Replacing residues in a nanobody against a Chloroflexota calcium-binding protein

The starting design is a 118-residue nanobody that sits against a helical stretch and neighboring loops of a calcium-binding protein from a Chloroflexota bacterium. All structures and outcomes here come from computed comparisons, not measurements.

Target sequence, possibly a single domain: MDETRLKSLLGEAIAHCYDEEDEFWAIFSALVGRVSYPLQVRIEGEEAILVGMDGAASAPEVGVMARVQRGTEEVVVLLDNVEVVTGDPGSLAWLEVYRYWRGGGR

Starting nanobody: QVQLVESGGGLVRPGGSLRLSCAASGSTFIFNFMGWYRQAPGKQRELVARISNGGRIKYADSVKGRFTISRDNAKNAVYLQMNSLKPEDTAVYYCNAKRLDPDFLSYWGQGTQVTVSS

Here is the predicted structure of the unmutated complex.
Amino acid sequence: MDETRLKSLLGEAIAHCYDEEDEFWAIFSALVGRVSYPLQVRIEGEEAILVGMDGAASAPEVGVMARVQRGTEEVVVLLDNVEVVTGDPGSLAWLEVYRYWRGGGR
Amino acid sequence: QVQLVESGGGLVRPGGSLRLSCAASGSTFIFNFMGWYRQAPGKQRELVARISNGGRIKYADSVKGRFTISRDNAKNAVYLQMNSLKPEDTAVYYCNAKRLDPDFLSYWGQGTQVTVSS
């Protein structure tokens, strides 16, 4: 995704945010509502399925926590450590927006 | 239209206590988070305490053990019991409520002054 579109999506998500905590939750809300789960992912090189985000485990001081299924087991892992293998362009775009914002992007 | 109204601020001596209240009107849903922030002159607004609709709580390190947040989901209200107050707690205290689903919304009250002074 080009940087212009990335900044546009980020700007849309955080348009009405007061501070970084608001921004975190606005982006979290977008990841929950705009990503088309499930997605094929890797965790430390091991294949898994991203099935959602965990609002109870997520926090601004921690990061977004992802719900990931490995076989029959669901685990909660830091989204920063999730590598997406395949997904629709809209879902990939929002995941990229989070990584950009997480890295200090504006 | 959602409105947050804070009350319970005032002037108190060091070591004293205050209880802040905030009620939300104009909403038929339960907020995912309610909380208290404060801003002293010349400083940035900072989190004091946050409580989820399920009761999960986060406190700023500077207030742990002295302040207690609680909420009443039926009344759409959040409370802050402030004990052992110090001069450095002097600030305007703001109520905040956040909805995450279906879209993100964040609402702020007008603020209530807390002054801790001899």
């Amino acid at each position: 995704m080009d940087e212009t579109r990335l900044k546009s999506l980020l700007g849309e998500a955080i348009a009405h945010c007061y501070d970084e905590e608001d921004e975190f939750w606005a982006i979290f809300s977008a990841l929950v509502g705009r990503v088309s789960y499930p997605l094929q992912v890797r965790i430390e090189g091991e294949e898994a399925i991203l099935v959602g985000m965990d609002g109870a485990a997520s926090a601004p001081e921690v990061g977004v926590m992802a719900r990931v299924q490995r076989g029959t087991e669901e685990v909660v892992v830091l989204l920063d450590n999730v590598e997406v293998v395949t997904g629709d362009p809209g879902s990939l775009a929002w995941l990229e927006v989070y990584r950009y914002w997480r890295g200090g992007g504006r | 239209q959602v409105q947050l109204v804070e009350s319970g601020g005032g002037l108190v001596r060091p070591g004293g206590s205050l209880r802040l209240s905030c009620a939300a009107s104009g909403s038929t849903f339960i907020f995912n988070f309610m909380g208290w922030y404060r801003q002293a002159p010349g400083k940035q607004r900072e989190l004091v305490a946050r409580i989820s609709n399920g009761g999960r709580i986060k406190y700023a390190d500077s207030v742990k053990g002295r302040f207690t947040i609680s909420r009443d989901n039926a009344k759409n209200a959040v409370y802050l019991q402030m004990n052992s107050l110090k001069p450095e707690d002097t600030a305007v205290y703001y109520c905040n409520a956040k909805r995450l689903d279906p879209d993100f919304l964040s609402y702020w009250g007008q603020g209530t002054q807390v002054t801790v002074s001899s």

Numbering is sequential along each chain, not by antibody convention. Binder Phe33 in CDR1 and Lys98, Leu100 and Phe104 in CDR3 surround target Trp25, while Lys98 also pairs with target Asp22. In CDR2, Arg50 forms salt bridges with target Glu21 and Glu61, and framework residues meet target Tyr18 and Glu21. Each round alters the binder's working design, the best so far.

Round 1 tries S106K in CDR3, where serine hydrogen-bonds to target Asp22. It would seem that this leaves predicted affinity lower. No reliable pose emerges, so complementary charge alone is apparently insufficient.

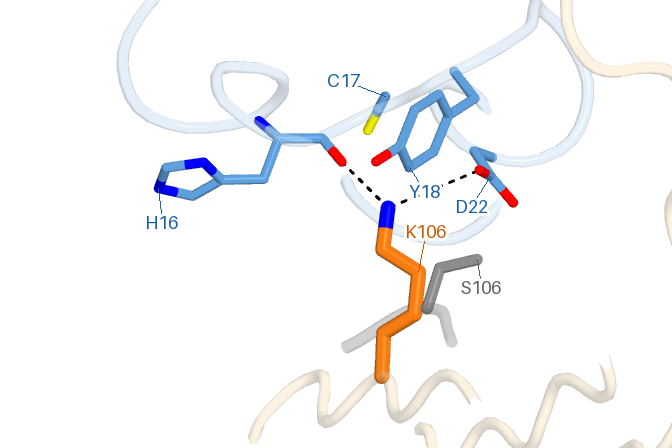
S106K with target His16, Cys17, Tyr18 and Asp22; close-ups show the old side chain gray, the new one orange and target residues blue. Each close-up shows one of several predicted models, with close polar atoms joined by dashes; the description keeps to bonds found in a majority of the models.

Round 2 makes L100T. The leucine rests against target Trp25 and Phe28, and its backbone hydrogen-bonds to Ser29. The variant is predicted to underperform the working design. Its placement is uncertain, but a shorter, polar side chain may cover those rings poorly.

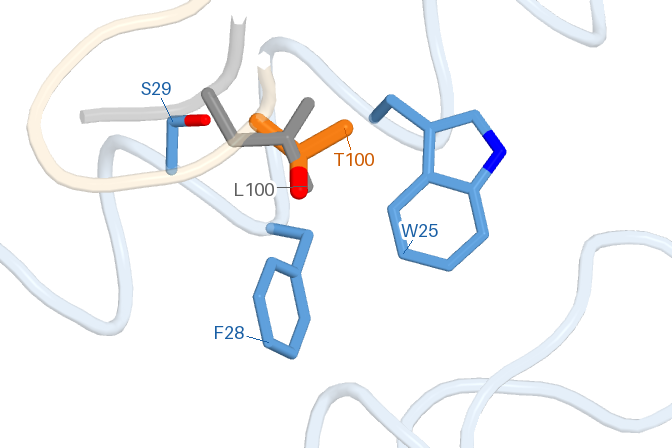
L100T with target Trp25, Phe28 and Ser29.

Round 3 tests S106R, again replacing the serine bonded to target Asp22. The computed effect is unfavorable. Arginine could pair with aspartate in principle, yet no dependable pose shows it doing so.

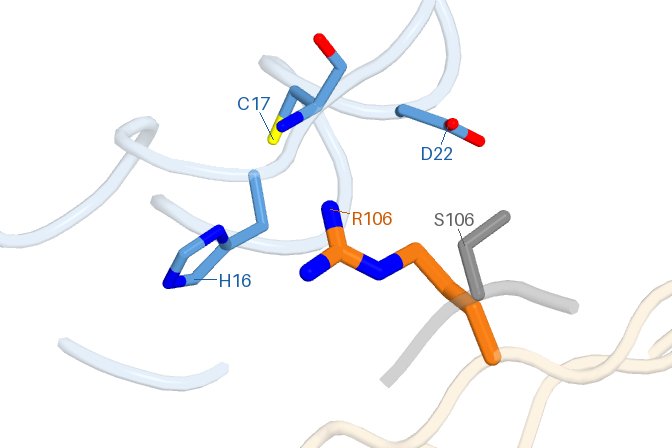
S106R with target His16, Cys17 and Asp22.

Round 4 introduces F104L, where the ring lies against target Cys17, Asp22, Trp25 and Ala26. Relative to the working design, the predicted outcome is a loss. The pose is unresolved; leucine may keep the hydrophobic character without the broad, flat shape.

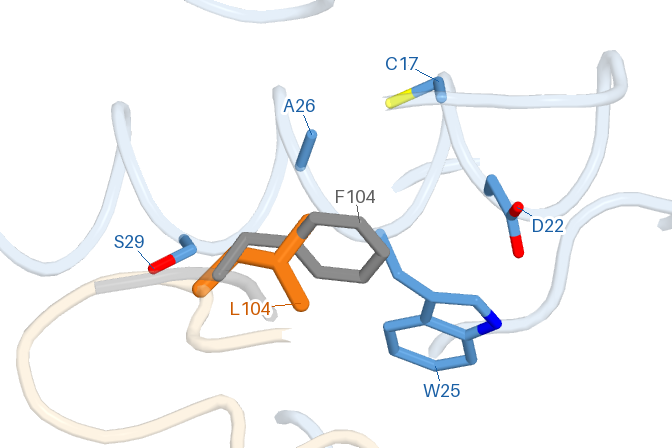
F104L with target Cys17, Asp22, Trp25, Ala26 and Ser29.

Round 5 makes D103L at a CDR3 aspartate that only grazes target Ser29. Modelled binding is worse than that of the working design. No trustworthy pose results, and so slight a contact does not explain the drop.

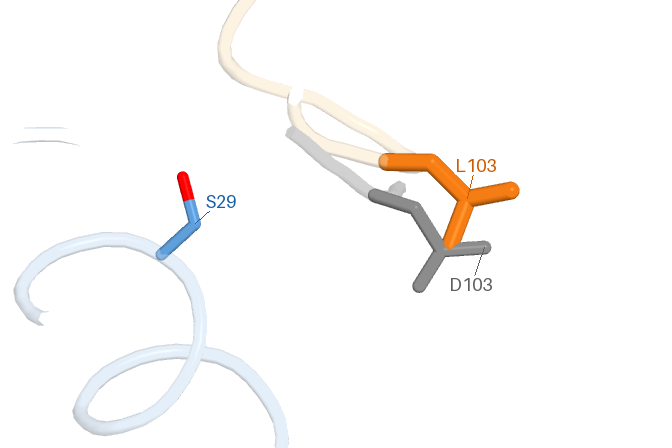
D103L with target Ser29.

Round 6 tries F104Y on the ring beside target Trp25 and Ala26. Predicted affinity appears to fall. The complex is uncertain, but the added hydroxyl may be hard to fit or to satisfy with a hydrogen bond.

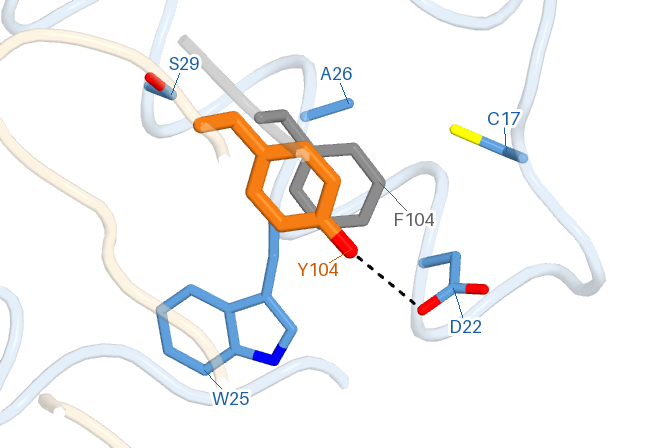
F104Y with target Cys17, Asp22, Trp25, Ala26 and Ser29.

Round 7 tests S106E at the serine facing target Asp22. It is predicted to trail the working design. Although no clear pose forms, repulsion between two carboxylates is a plausible contributor.

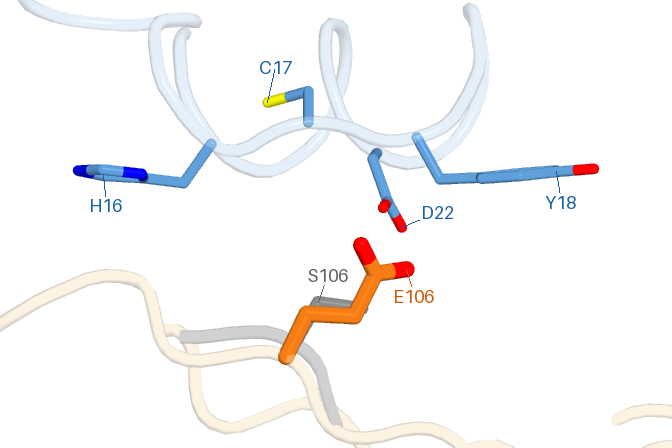
S106E, laid onto the earlier design's pose, with target His16, Cys17, Tyr18 and Asp22.

Round 8 combines K58Y/S106K. Binder Lys58 in CDR2 leans on target Glu61, and Ser106 bonds to Asp22. The pair is computed to be unfavorable and gives no reliable pose. Since S106K also lost alone, this says little about the tyrosine.

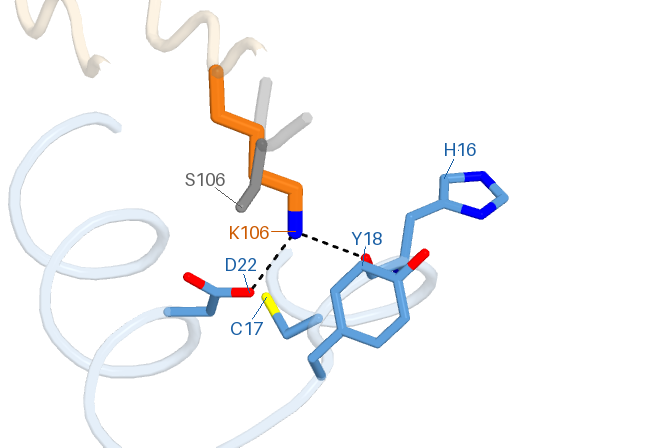
S106K from this pair, with target His16, Cys17, Tyr18 and Asp22.

Round 9 makes F104V, removing the ring that spans target Cys17 to Ala26. The predicted result is a loss against the working design. Docking is uncertain, and valine is probably too short to fill the space.

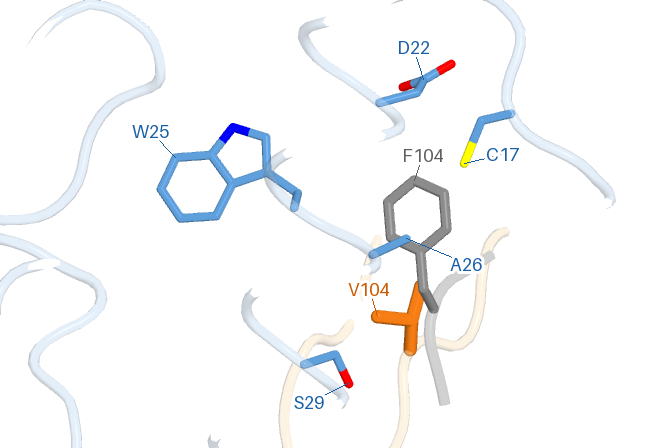
F104V with target Cys17, Asp22, Trp25, Ala26 and Ser29.

Round 10 puts F104N at the same contact with target Trp25 and its neighbors. Binding is expected to be weaker than the working design's. The pose is again unsettled; a small polar amide seems a poor substitute for a nonpolar ring.

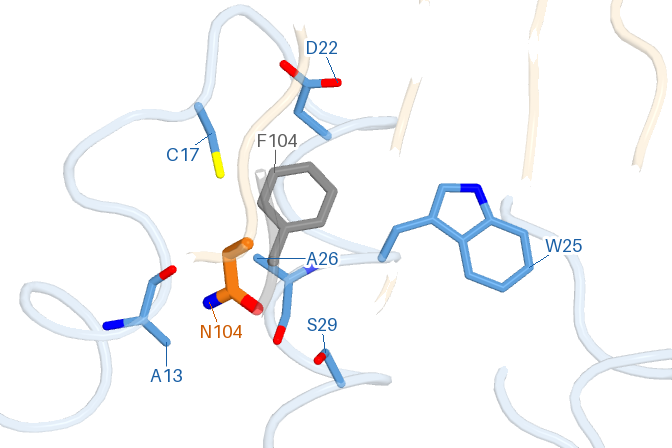
F104N, laid onto the earlier design's pose, with target residues including Cys17, Asp22, Trp25 and Ala26.

Round 11 pairs F104A/S106K, replacing two residues that touch target Asp22. This would seem to lower predicted affinity. With no dependable pose, the effects cannot be separated, though losing the ring fits the earlier results.

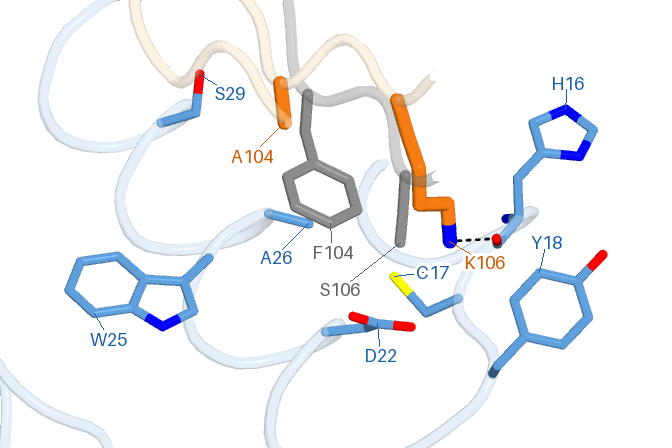
F104A/S106K with target residues including His16, Asp22, Trp25 and Ala26.

Round 12 tries R50Y/F104V. The arginine bridges target Glu21 and Glu61, and the phenylalanine meets Trp25. The variant underperforms the working design in prediction and has no clear placement. Tyrosine cannot form salt bridges, but F104V already lost alone, leaving the arginine's importance unsettled.

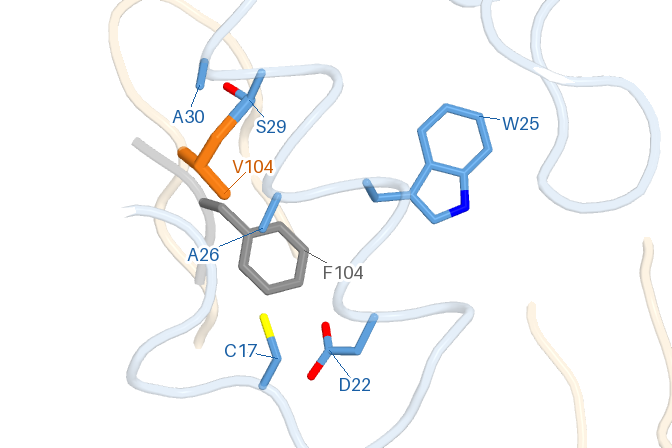
F104V from this pair, with target residues including Asp22, Trp25 and Ala26.

Round 13 combines F33V/S106K. Binder Phe33 contacts target Trp25, and Ser106 bonds to Asp22. The computed effect is favorable, and both replacements enter the working design. Val33 still touches Trp25, while Lys106 forms a salt bridge with Asp22 and a hydrogen bond to the target's His16 backbone.

Elsewhere, binder Tyr37 gains a hydrogen bond to target Asp19, Arg56 gains one to the Ala57 backbone, and Asp101 meets Val32. Binder Phe104 loses target Cys17, and Trp108 loses Tyr18. Because S106K lost alone, the smaller valine may permit a shift that accommodates the lysine, but F33V is not tested by itself.

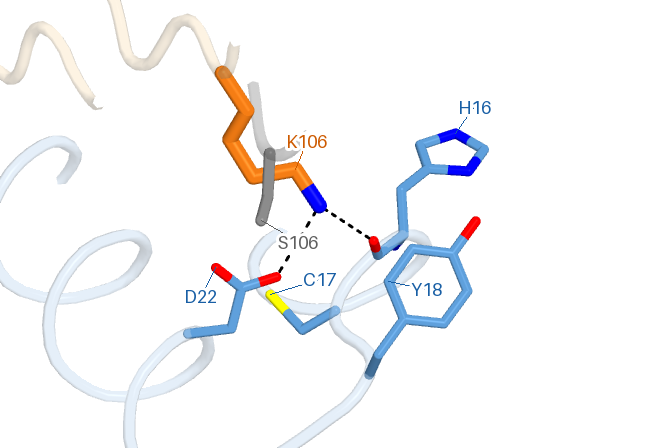
S106K from this pair, with target His16, Cys17, Tyr18 and Asp22.

Round 14 tests V33E/R50M, changing the valine against target Trp25 and the arginine paired with Glu21 and Glu61. The predicted outcome is a large loss from the working design, without a reliable pose. Adding an acid and removing a base could each be costly against this acidic surface.

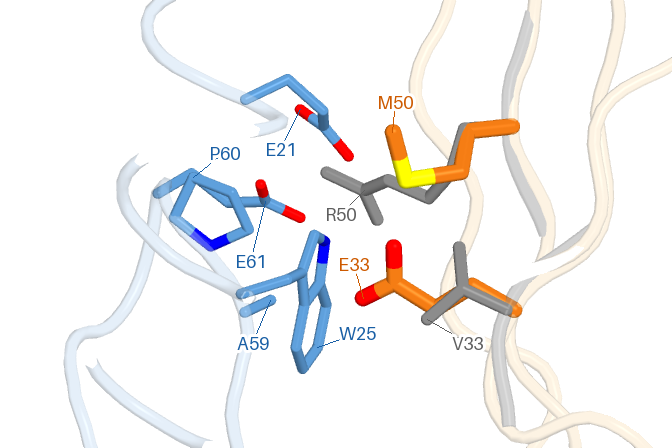
V33E/R50M, laid onto the earlier design's pose, with target residues including Glu21, Trp25 and Glu61.

Round 15 makes L100I at the leucine against target Trp25 and Phe28. Modelled binding is worse than the working design's, and the pose is uncertain. Isoleucine, like threonine, branches next to the backbone, so shape may matter as well as hydrophobicity.

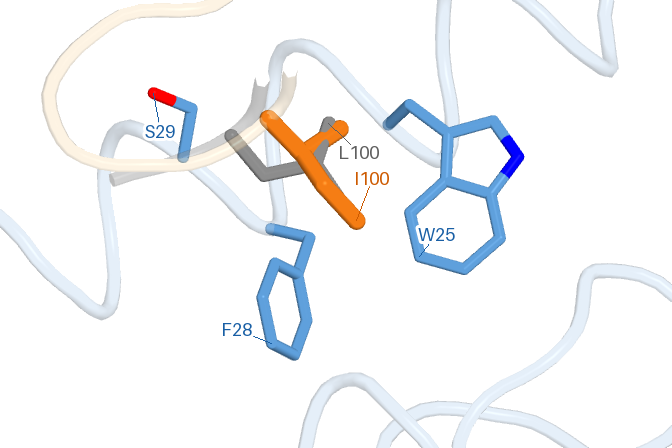
L100I with target Trp25, Phe28 and Ser29.

Round 16 tries V33T beside target Trp25. It would seem to leave predicted affinity much lower. No firm pose emerges, but threonine nearly matches valine in shape, suggesting that a hydroxyl is unwelcome here.

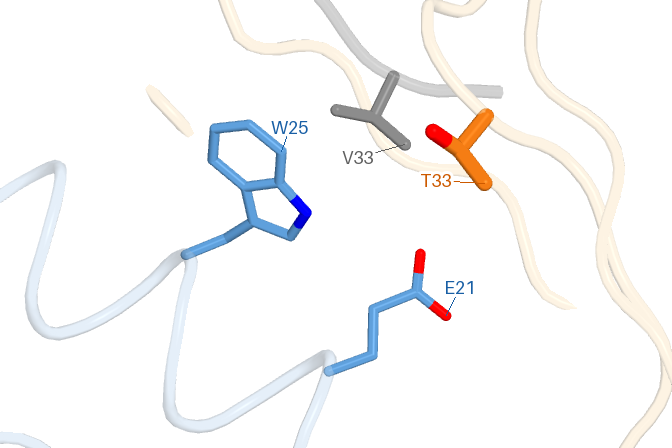
V33T with target Glu21 and Trp25.

Round 17 introduces N32D in CDR1, where the asparagine has no consistent target contact. It is predicted to outperform the working design by a wide margin and is carried forward. The aspartate has no consistent contact either, so the contacts do not explain the gain; an effect on loop shape is one possibility.

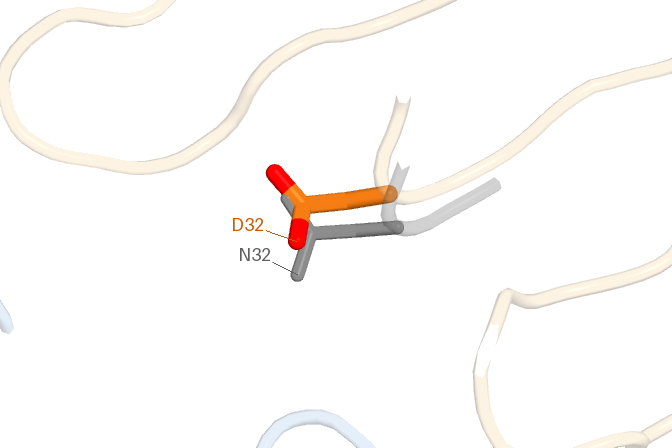
N32D, with no target residue close enough to be drawn.

Round 18 makes K58Y, at a lysine that now only brushes target Glu21 and Glu61. The computed effect is favorable, and the replacement is kept. Tyr58 itself just skims Glu61, but binder Arg50 gains contact with target Pro60. The benefit may be indirect, through the positioning of that arginine.

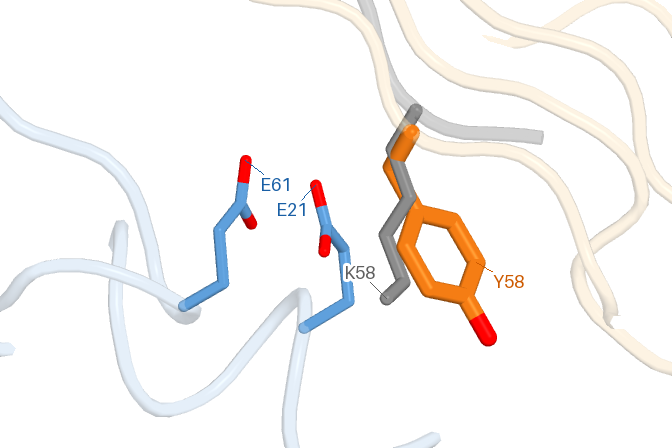
K58Y with target Glu21 and Glu61.

Round 19 pairs L100R/D101H. The leucine covers target Trp25 and Phe28, and the aspartate touches Val32. Against the working design, the predicted outcome is a large loss, with no dependable pose. Arginine may suit the aromatic patch poorly, though neither replacement is isolated.

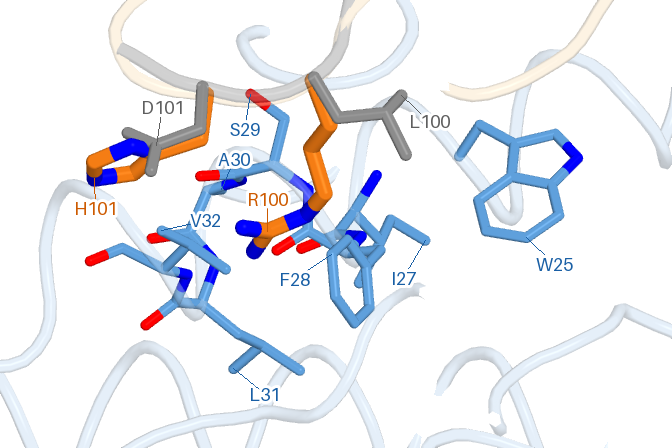
L100R/D101H, laid onto the earlier design's pose, with target residues including Trp25, Phe28, Ser29 and Val32.

The best design carries N32D/F33V/K58Y/S106K. It has a confidently modelled interface and is predicted to bind far better than the start.

Its sequence: QVQLVESGGGLVRPGGSLRLSCAASGSTFIFDVMGWYRQAPGKQRELVARISNGGRIYYADSVKGRFTISRDNAKNAVYLQMNSLKPEDTAVYYCNAKRLDPDFLKYWGQGTQVTVSS

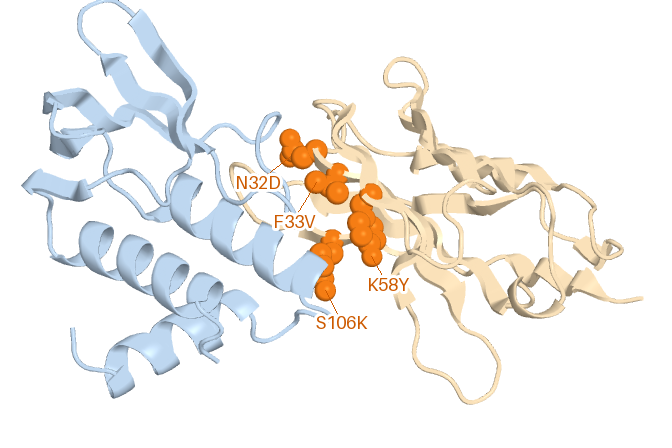
The final complex, with the target pale blue, the binder pale orange and side chains that differ from the start as orange spheres.

The predictions favor closely fitted nonpolar side chains around target Trp25: binder Val33, Leu100 and Phe104. They disfavor polar residues at these positions, and even conservative replacements of Leu100 or Phe104. On the acidic side, the favored design sets binder Arg50 against target Glu21 and Glu61, and Lys98 and Lys106 against Asp22, with Lys106 helping only in designs containing Val33. An acid at binder position 106 is disfavored.

Around this core, binder Tyr37 and Arg45 hold target Tyr18 and Asp19, and Arg56 bonds to the target's Ala57 backbone, though none of the three is varied. At the margins, the predictions favor binder Asp32, Tyr58 and keeping Asp103, despite their having little or no direct contact with the target.